Side-chain replacements in a nanobody directed at a Pseudomonadota toxin

The target was a toxin from Pseudomonadota, possibly a single domain of it, with the sequence: MHFDRYQLTPLAEADLEEIWVYTLREWSLDQANSYIHDVIDAFEGLKDGSKRGRPTDIRAGYFKYAVGSHVIYFQEQGKNLLVIRVLHGRMDVTRHL

The starting nanobody, numbered sequentially rather than by an antibody scheme, was: DVQLVESGGGLVQPGGSLRLSCAASGDIFSPIRMGWYRQAPGKQRELVATILFTDLTTYADSVKGRFTISRDNAKNTVYLQMNSLRPEDTAVYYCNAKVVNRNLIVNDYWGQGTLVTVSS

Co-folded model of the target and the binder:
Amino acid sequence: MHFDRYQLTPLAEADLEEIWVYTLREWSLDQANSYIHDVIDAFEGLKDGSKRGRPTDIRAGYFKYAVGSHVIYFQEQGKNLLVIRVLHGRMDVTRHL
Amino acid sequence: DVQLVESGGGLVQPGGSLRLSCAASGDIFSPIRMGWYRQAPGKQRELVATILFTDLTTYADSVKGRFTISRDNAKNTVYLQMNSLRPEDTAVYYCNAKVVNRNLIVNDYWGQGTLVTVSS
């Protein structure tokens, strides 16, 4: 399955910002940029179909894909892929979705 | 501290084009997000476009396909190319930036605004 584009919700944008700032503070600029690049590559792969998400049991119509220590949660909206959240893999997603 | 200076506003005829610039200066380690908002007389300020440090962009529906946001990382500058301008695009355009400073503290900043008037 492939999509024409992907979009981030405001919360997903905030998730990326927080991940980048956290990684910058705890590690380095280079590691923060590299990690975020991996996450963006996952968005692109999900969009073009080279990466496939799995259905989540938490909510009908939601899919997930793991990248690094985080999980991308997304919906399919016709030809648009909507990134809902990017959450740390140890988070309780029922409280954040 | 950080200052945002907008430029490029002015009077233009319907169907014309303008390019807005916003330069950020001061205690900047890195911009996280830069963008443009606008406020027409008697209306609330609304988002026009944003660009993240990742180059991901977001546009208001009313400007999609006509406006393009871009940035120059070396200059801490964001641009808004506005094409096919309409009278309803008339507003004061404000630059906004979320910035990490050299102490790794995150703050938001606003420019003073630049007026865009689209009229015959």
């Amino acid at each position: 399955m492939h999509f024409d584009r992907y979009q981030l919700t405001p919360l997903a944008e905030a998730d990326l910002e927080e991940i980048w700032v956290y990684t910058l503070r705890e590690w380095s600029l280079d590691q923060a940029n590299s990690y975020i690049h991996d996450v963006i590559d996952a968005f692109e792969g999900l969009k073009d179909g080279s990466k496939r998400g799995r259905p989540t049991d938490i909510r009908a119509g939601y899919f997930k894909y793991a990248v690094g220590s985080h999980v991308i949660y997304f919906q399919e909206q016709g030809k648009n892929l909507l990134v809902i959240r990017v959450l740390h893999g140890r988070m309780d997603v029922t409280r954040h979705l | 501290d950080v200052q945002l200076v907008e430029s490029g506003g002015g009077l233009v005829q319907p169907g014309g084009s303008l390019r807005l610039s916003c330069a950020a200066s001061g205690d900047i380690f890195s911009p996280i997000r830069m963008g443009w908002y606008r406020q027409a007389p008697g209306k609330q300020r609304e988002l026009v476009a944003t660009i993240l440090f990742t180059d991901l962009t977001t546009y208001a529906d009313s400007v999609k396909g006509r406006f393009t946001i871009s940035r120059d990382n070396a200059k801490n500058t964001v641009y808004l190319q506005m094409n096919s301008l309409r009278p309803e695009d008339t507003a004061v355009y404000y630059c906004n930036a979320k910035v990490v400073n050299r102490n790794l503290i995150v703050n938001d900043y606003w420019g003073q605004g630049t007026l865009v008037t689209v009229s015959s």

All structures and binding effects described here were predicted by computation, and none was measured in the laboratory.

1. The first step made the replacements F29L/K98H. In the starting binder, Phe29 of CDR1 lay against target Leu24 and Leu29, and Lys98 of CDR3 formed a salt bridge with target Glu17. The variant was a poorer predicted binder and was set aside. Its new leucine reached only target Leu24, while the histidine hydrogen-bonded to Glu17. Either the smaller hydrophobic contact or the loss of the charge pair could have been responsible.

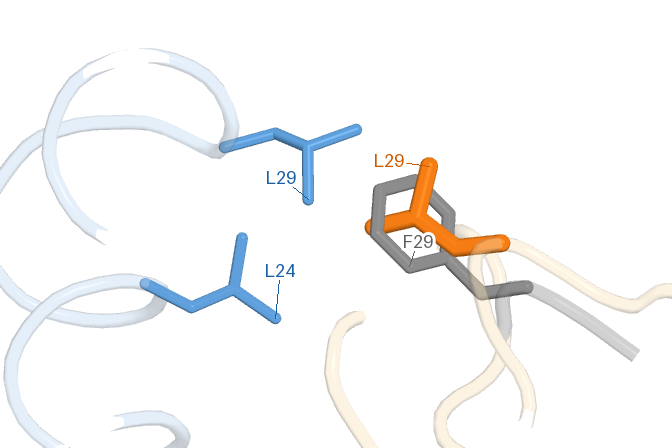
The F29L replacement beside target Leu24 and Leu29, with the old side chain in gray, the new one in orange and target residues in blue. Throughout, dashed lines are the polar contacts of just the one model drawn; the text goes by what most predictions agree on, which may be fewer bonds.

2. F29L was next made alone, again removing the ring that touched target Leu24 and Leu29. Predicted affinity was essentially unchanged, and the starting design remained the current lead. The leucine kept only the Leu24 contact, so contact with target Leu29 appeared dispensable. By inference, the decline in step 1 came from K98H, a mostly neutral histidine being a weaker partner than lysine for a carboxylate.

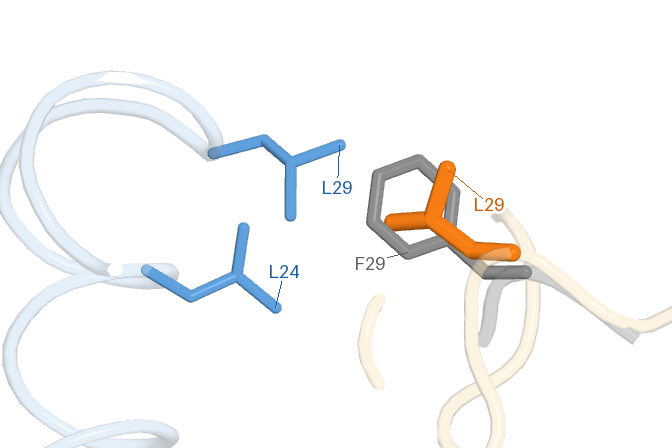
The single replacement F29L, shown with target Leu24 and Leu29.

3. L104K altered a CDR3 leucine that rested on target Leu24 and Arg25 and made a backbone hydrogen bond to Arg25. Predicted affinity fell, and the replacement was dropped. Lysine preserved the hydrogen bond but neither packing contact, suggesting that the position needed nonpolar bulk. A positive charge close to an arginine may have added to the cost.

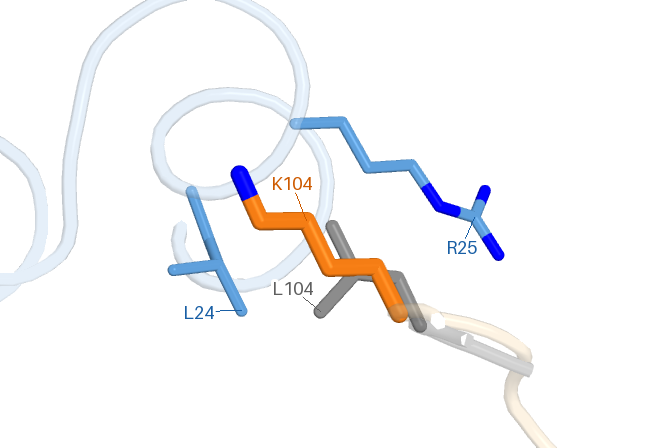
L104K next to target Leu24 and Arg25.

4. L104G removed altogether the side chain that met target Leu24 and Arg25. The predicted effect was strongly negative, and the current lead stood. No reliable bound arrangement emerged, so new contacts could not be assigned. As in step 3, lost hydrophobic packing was a likely cause, perhaps compounded by the flexibility that glycine gives a loop.

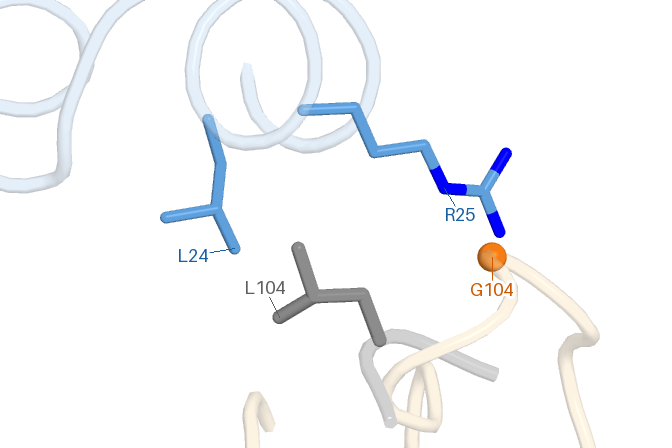
L104G superimposed on the earlier design's pose, with target Leu24 and Arg25.

5. F29Y/T54I changed binder Phe29, which contacted target Leu24 and Leu29, and Thr54 of CDR2, which contacted target Ile40. The pair was computed to be about neutral and was not retained. Tyrosine touched only Leu24. Isoleucine reached target Ile36 as well as Ile40, but binder Leu56 lost its own contact with Ile40, so the extra bulk may simply have redistributed the packing.

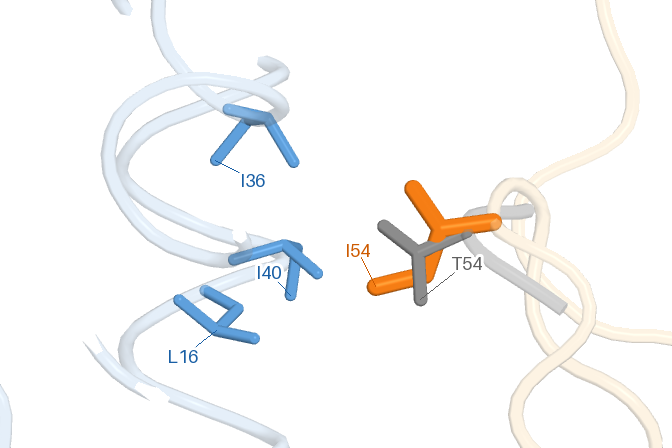
T54I among target Leu16, Ile36 and Ile40.

6. In L52H/L104D, two binder leucines were exchanged: Leu52 of CDR2, which lay along target Glu13 and Glu17, and Leu104, which lay on target Leu24 and Arg25. Predicted affinity fell sharply, and the variant was discarded. It could not be placed on the target with confidence. Aspartate might have been expected to pair with Arg25, but the result was consistent with a need for nonpolar contact at position 104. The histidine's share remained unknown.

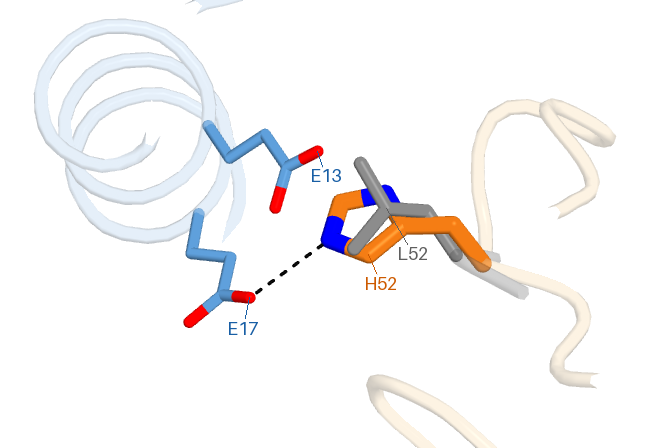
L52H alongside target Glu13 and Glu17.

7. F29G/R33Y acted on CDR1, where Phe29 touched target Leu24 and Leu29 and Arg33 formed a salt bridge with target Glu17. This was a far poorer predicted binder, and neither replacement was kept. Its binding geometry was uncertain. Giving up a hydrophobic side chain and a charge pair together plausibly cost too much, although the two effects could not be separated.

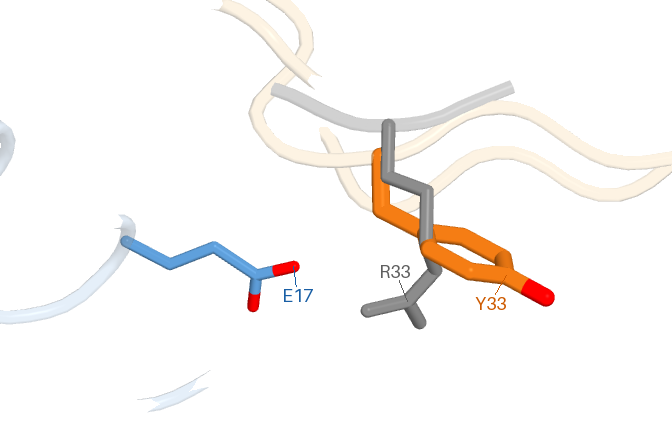
R33Y overlaid on the earlier design's pose, near target Glu17.

8. R33G/F53H replaced the binder arginine paired with target Glu17, along with Phe53 of CDR2, which sat against target Trp20 and Ile36. The combination was computed to be highly unfavorable and went no further. No dependable model of the complex was obtained. Histidine, being smaller and more polar than phenylalanine, probably suited that hydrophobic surface less well, while glycine offered nothing to the glutamate.

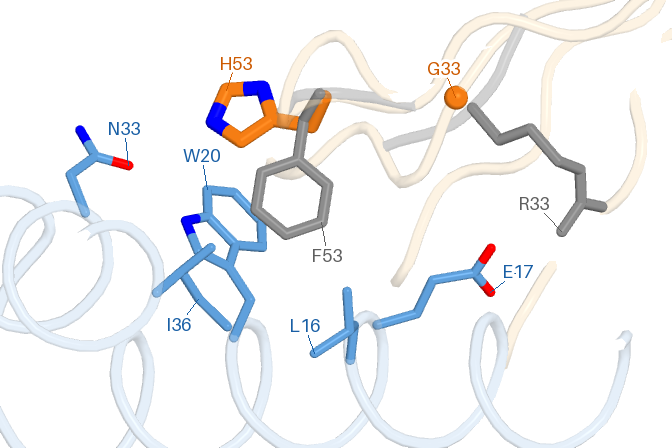
R33G/F53H placed on the earlier design's pose, with target Leu16, Glu17, Trp20, Asn33 and Ile36.

9. S30A/T58N involved binder Ser30, which touched target Trp20, and binder Thr58, which hydrogen-bonded to target Glu13. Predicted affinity stayed about level, leaving the current lead in place. Alanine still met Trp20, whereas asparagine only grazed Glu13. Unless the two effects cancelled, neither the serine hydroxyl nor the threonine's hydrogen bond seemed to contribute much.

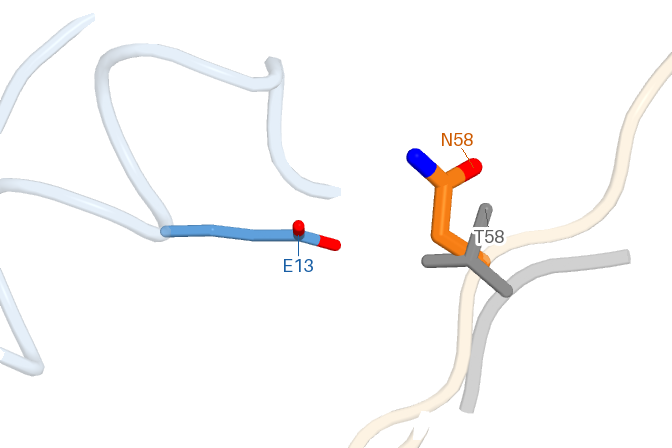
T58N beside target Glu13.

10. V100A shortened a CDR3 valine that made only glancing contact with target Val21 and Leu24. The predicted effect was negative, so valine was retained. Alanine had no persistent contact with the target. So small a change in contacts did not readily explain the result; the valine may also have supported the shape of its loop.

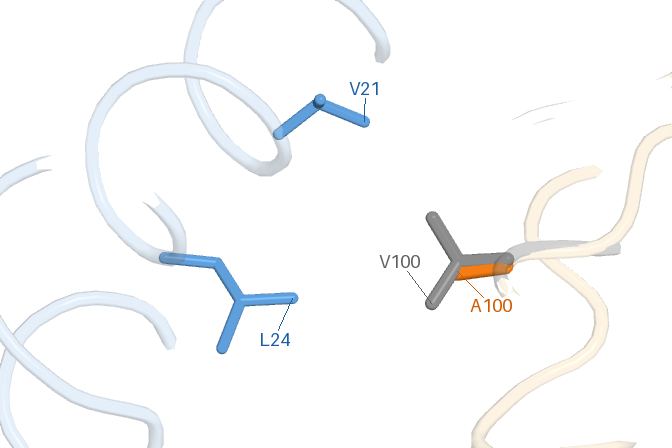
V100A near target Val21 and Leu24.

11. L52N/F53E changed adjacent CDR2 residues, Leu52 against target Glu13 and Glu17 and Phe53 against target Trp20 and Ile36. Predicted affinity fell steeply, and the pair was abandoned. The variant had no well-defined position on the target. A glutamate at position 53 would have brought a charge onto a hydrophobic patch flanked by acidic residues, a likely penalty, though the polar asparagine could also have contributed.

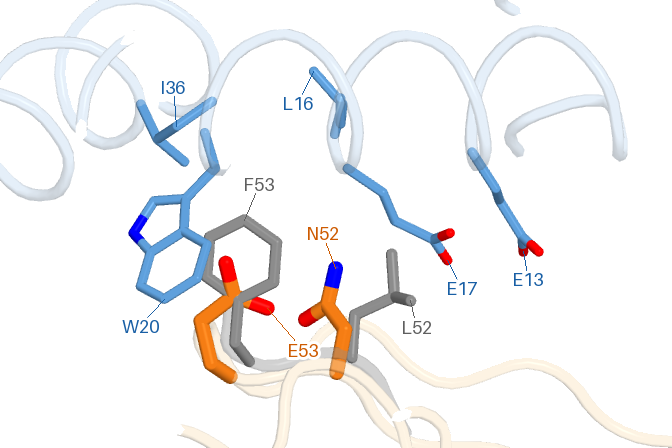
L52N/F53E superimposed on the earlier design's pose, with target Glu13, Leu16, Glu17, Trp20 and Ile36.

12. I32Q/F53T replaced two binder residues that bordered target Trp20: Ile32 of CDR1, which also touched target Glu17, and Phe53, which also touched target Ile36. The result was a much poorer predicted binder, and the starting design was still the current lead. Again the contacts could not be resolved. Every variant lacking Phe53 had fared very badly, which suggested that nonpolar cover of Trp20 mattered, but each had carried a second replacement.

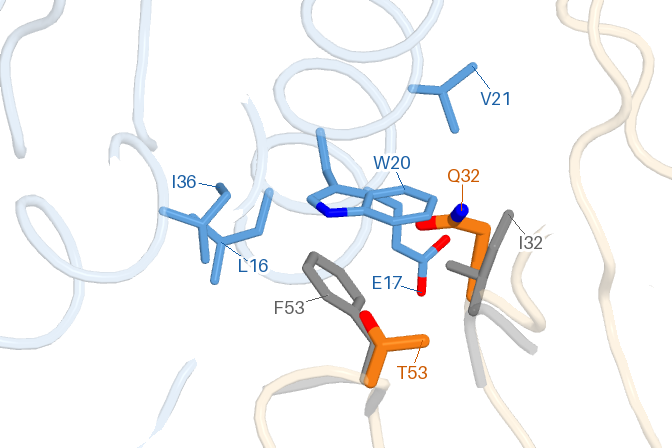
I32Q/F53T overlaid on the earlier design's pose, with target Leu16, Glu17, Trp20, Val21 and Ile36.

13. T54G removed the CDR2 side chain that leaned on target Ile40. Predicted affinity rose markedly, and this variant became the current lead. Glycine itself made no lasting contact, but its neighbors gained some: binder Phe53 reached target Leu16, and binder Asp55 hydrogen-bonded to target His37 and settled against Ile40. Binder Leu56 lost contact with target Leu8. Glycine probably allowed a closer approach or a backbone conformation that was unavailable to the β-branched threonine, or to the isoleucine of step 5.

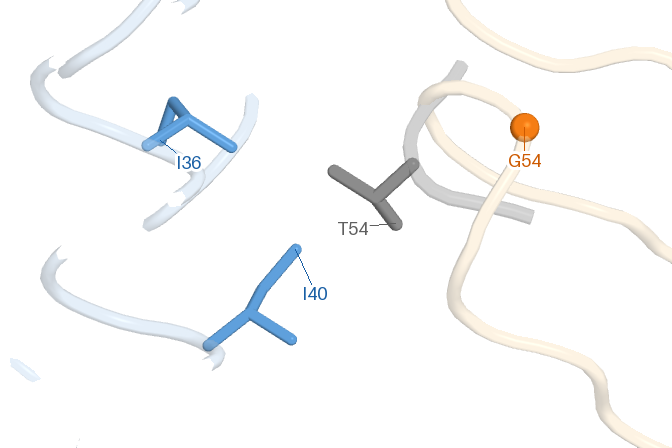
T54G beside target Ile36 and Ile40.

14. L56M/L104F was made on the Gly54 design, in which binder Leu56 touched target Tyr6 and Ile40, and binder Leu104 held its packing and backbone hydrogen bond at target Leu24 and Arg25. The pair was computed to be unfavorable and was not carried forward. Methionine added a contact with target Leu8, while phenylalanine kept the packing but lost the hydrogen bond to Arg25. Binder Phe29, Leu52 and Asp55 also parted from target Leu29, Glu17 and Ile40, respectively. Such scattered losses suggested that one or both new side chains had shifted the seating of the binder.

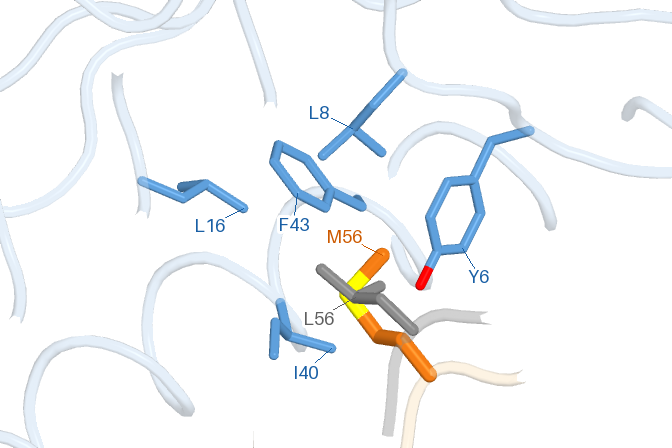
L56M among target Tyr6, Leu8, Leu16, Ile40 and Phe43.

15. K98R exchanged the CDR3 lysine that was paired with target Glu17. The predicted effect was negligible, and the current lead kept its lysine. Arginine formed the same salt bridge. Taken with steps 1 and 2, this implied that a positive charge mattered more here than the shape of the group carrying it.

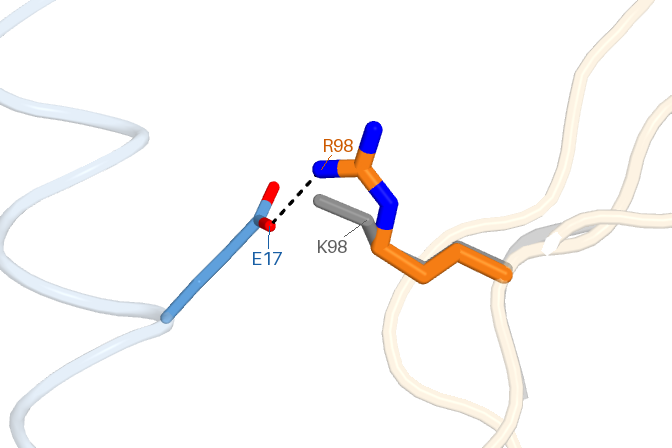
K98R next to target Glu17.

16. L52M/D55R altered binder Leu52, which contacted target Glu13 and Glu17, and binder Asp55, which hydrogen-bonded to target His37 and touched Ile40. The variant was a better predicted binder and took over as the current lead. Arginine kept the aspartate's interactions, lay against His37 and formed a salt bridge with target Asp41, while methionine touched only Glu13. Elsewhere, binder Phe53 gained packing against target Ile40, and binder Lys98 against Glu17, whereas binder Arg33 lost its salt bridge and binder Val106 left target Val21. Reversing the charge beside Asp41 was a plausible source of the gain, but neither replacement was tested alone.

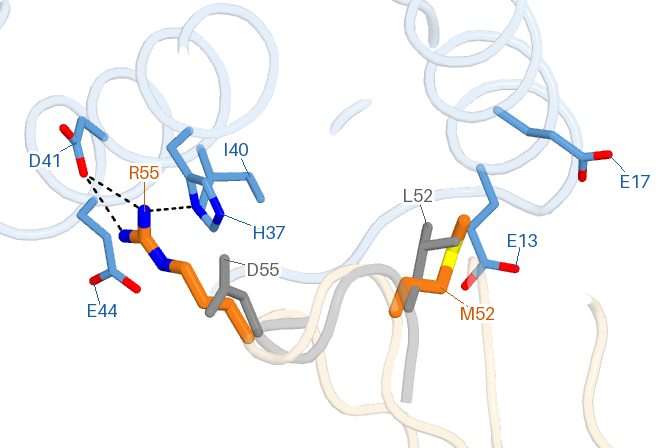
L52M/D55R with target Glu13, Glu17, His37, Ile40, Asp41 and Glu44.

17. F29L/L56I changed binder Phe29, which rested on target Leu24 and Leu29, and binder Leu56, which by then touched target Tyr6, Ile40 and Phe43. The predicted effect was positive, and both replacements were kept. Isoleucine retained those partners and added target Leu8, the new leucine reached both target Leu24 and Leu29, and binder Met52 gained contact with target Glu17. Because F29L had been neutral in step 2, a closer hydrophobic fit at position 56 was the likelier explanation, although F29L could have behaved differently in this background.

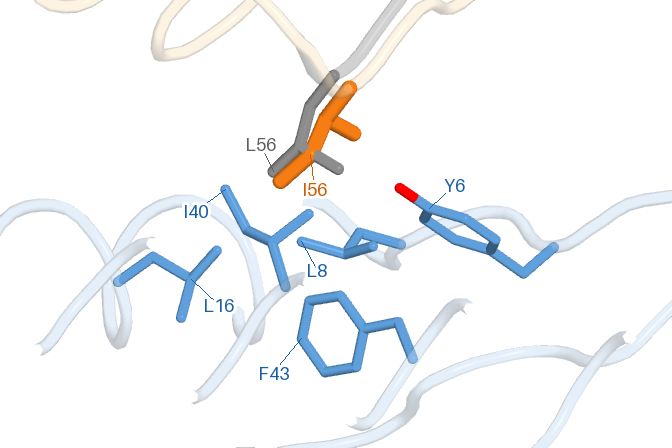
L56I among target Tyr6, Leu8, Leu16, Ile40 and Phe43.

The design from step 17 was the best overall. It carried F29L/L52M/T54G/D55R/L56I, had a confidently modelled interface and was a far better predicted binder than the starting nanobody. Its sequence was: DVQLVESGGGLVQPGGSLRLSCAASGDILSPIRMGWYRQAPGKQRELVATIMFGRITTYADSVKGRFTISRDNAKNTVYLQMNSLRPEDTAVYYCNAKVVNRNLIVNDYWGQGTLVTVSS

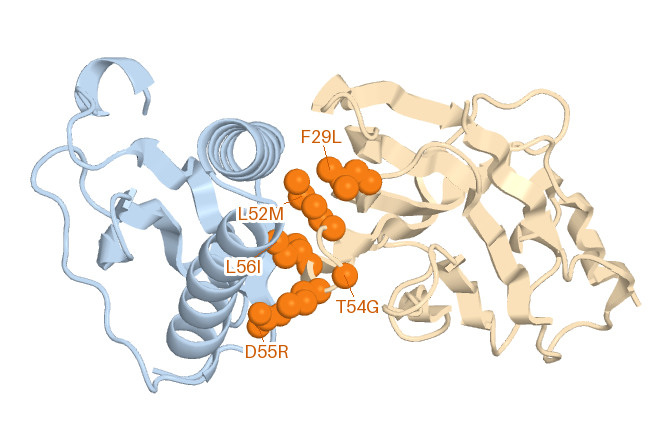
The whole final complex, with the target in pale blue, the binder in pale orange and the side chains that differ from the start as orange spheres.

Taken together, the predictions favored a binder that covered the hydrophobic faces of the target's helices and set positive charges beside their acidic residues. In CDR2, this meant the nonpolar ring of Phe53 over target Leu16, Trp20, Ile36 and Ile40, and an aliphatic residue, isoleucine in the best design, at position 56 against target Tyr6, Leu8, Ile40 and Phe43. Glycine at binder position 54 gave the clearest gain, apparently by letting its neighbors engage. Lysine or arginine at binder position 98 suited target Glu17, and arginine at 55, introduced together with methionine at 52, paired with target Asp41. In CDR3, the predictions preferred leucine at 104, with its packing and backbone hydrogen bond at target Leu24 and Arg25, and valine at 100, which finally lay against target Trp20 and Leu24. Binder positions 29, 30 and 58 tolerated modest changes.

The predictions disfavored charged residues or glycine at binder position 104, alanine at 100 and, by inference, histidine at 98. On the evidence of paired replacements only, they also disfavored polar residues at 32, 52 and 53, phenylalanine at 104 with methionine at 56, and the loss of Arg33, although its salt bridge was absent from the final interface.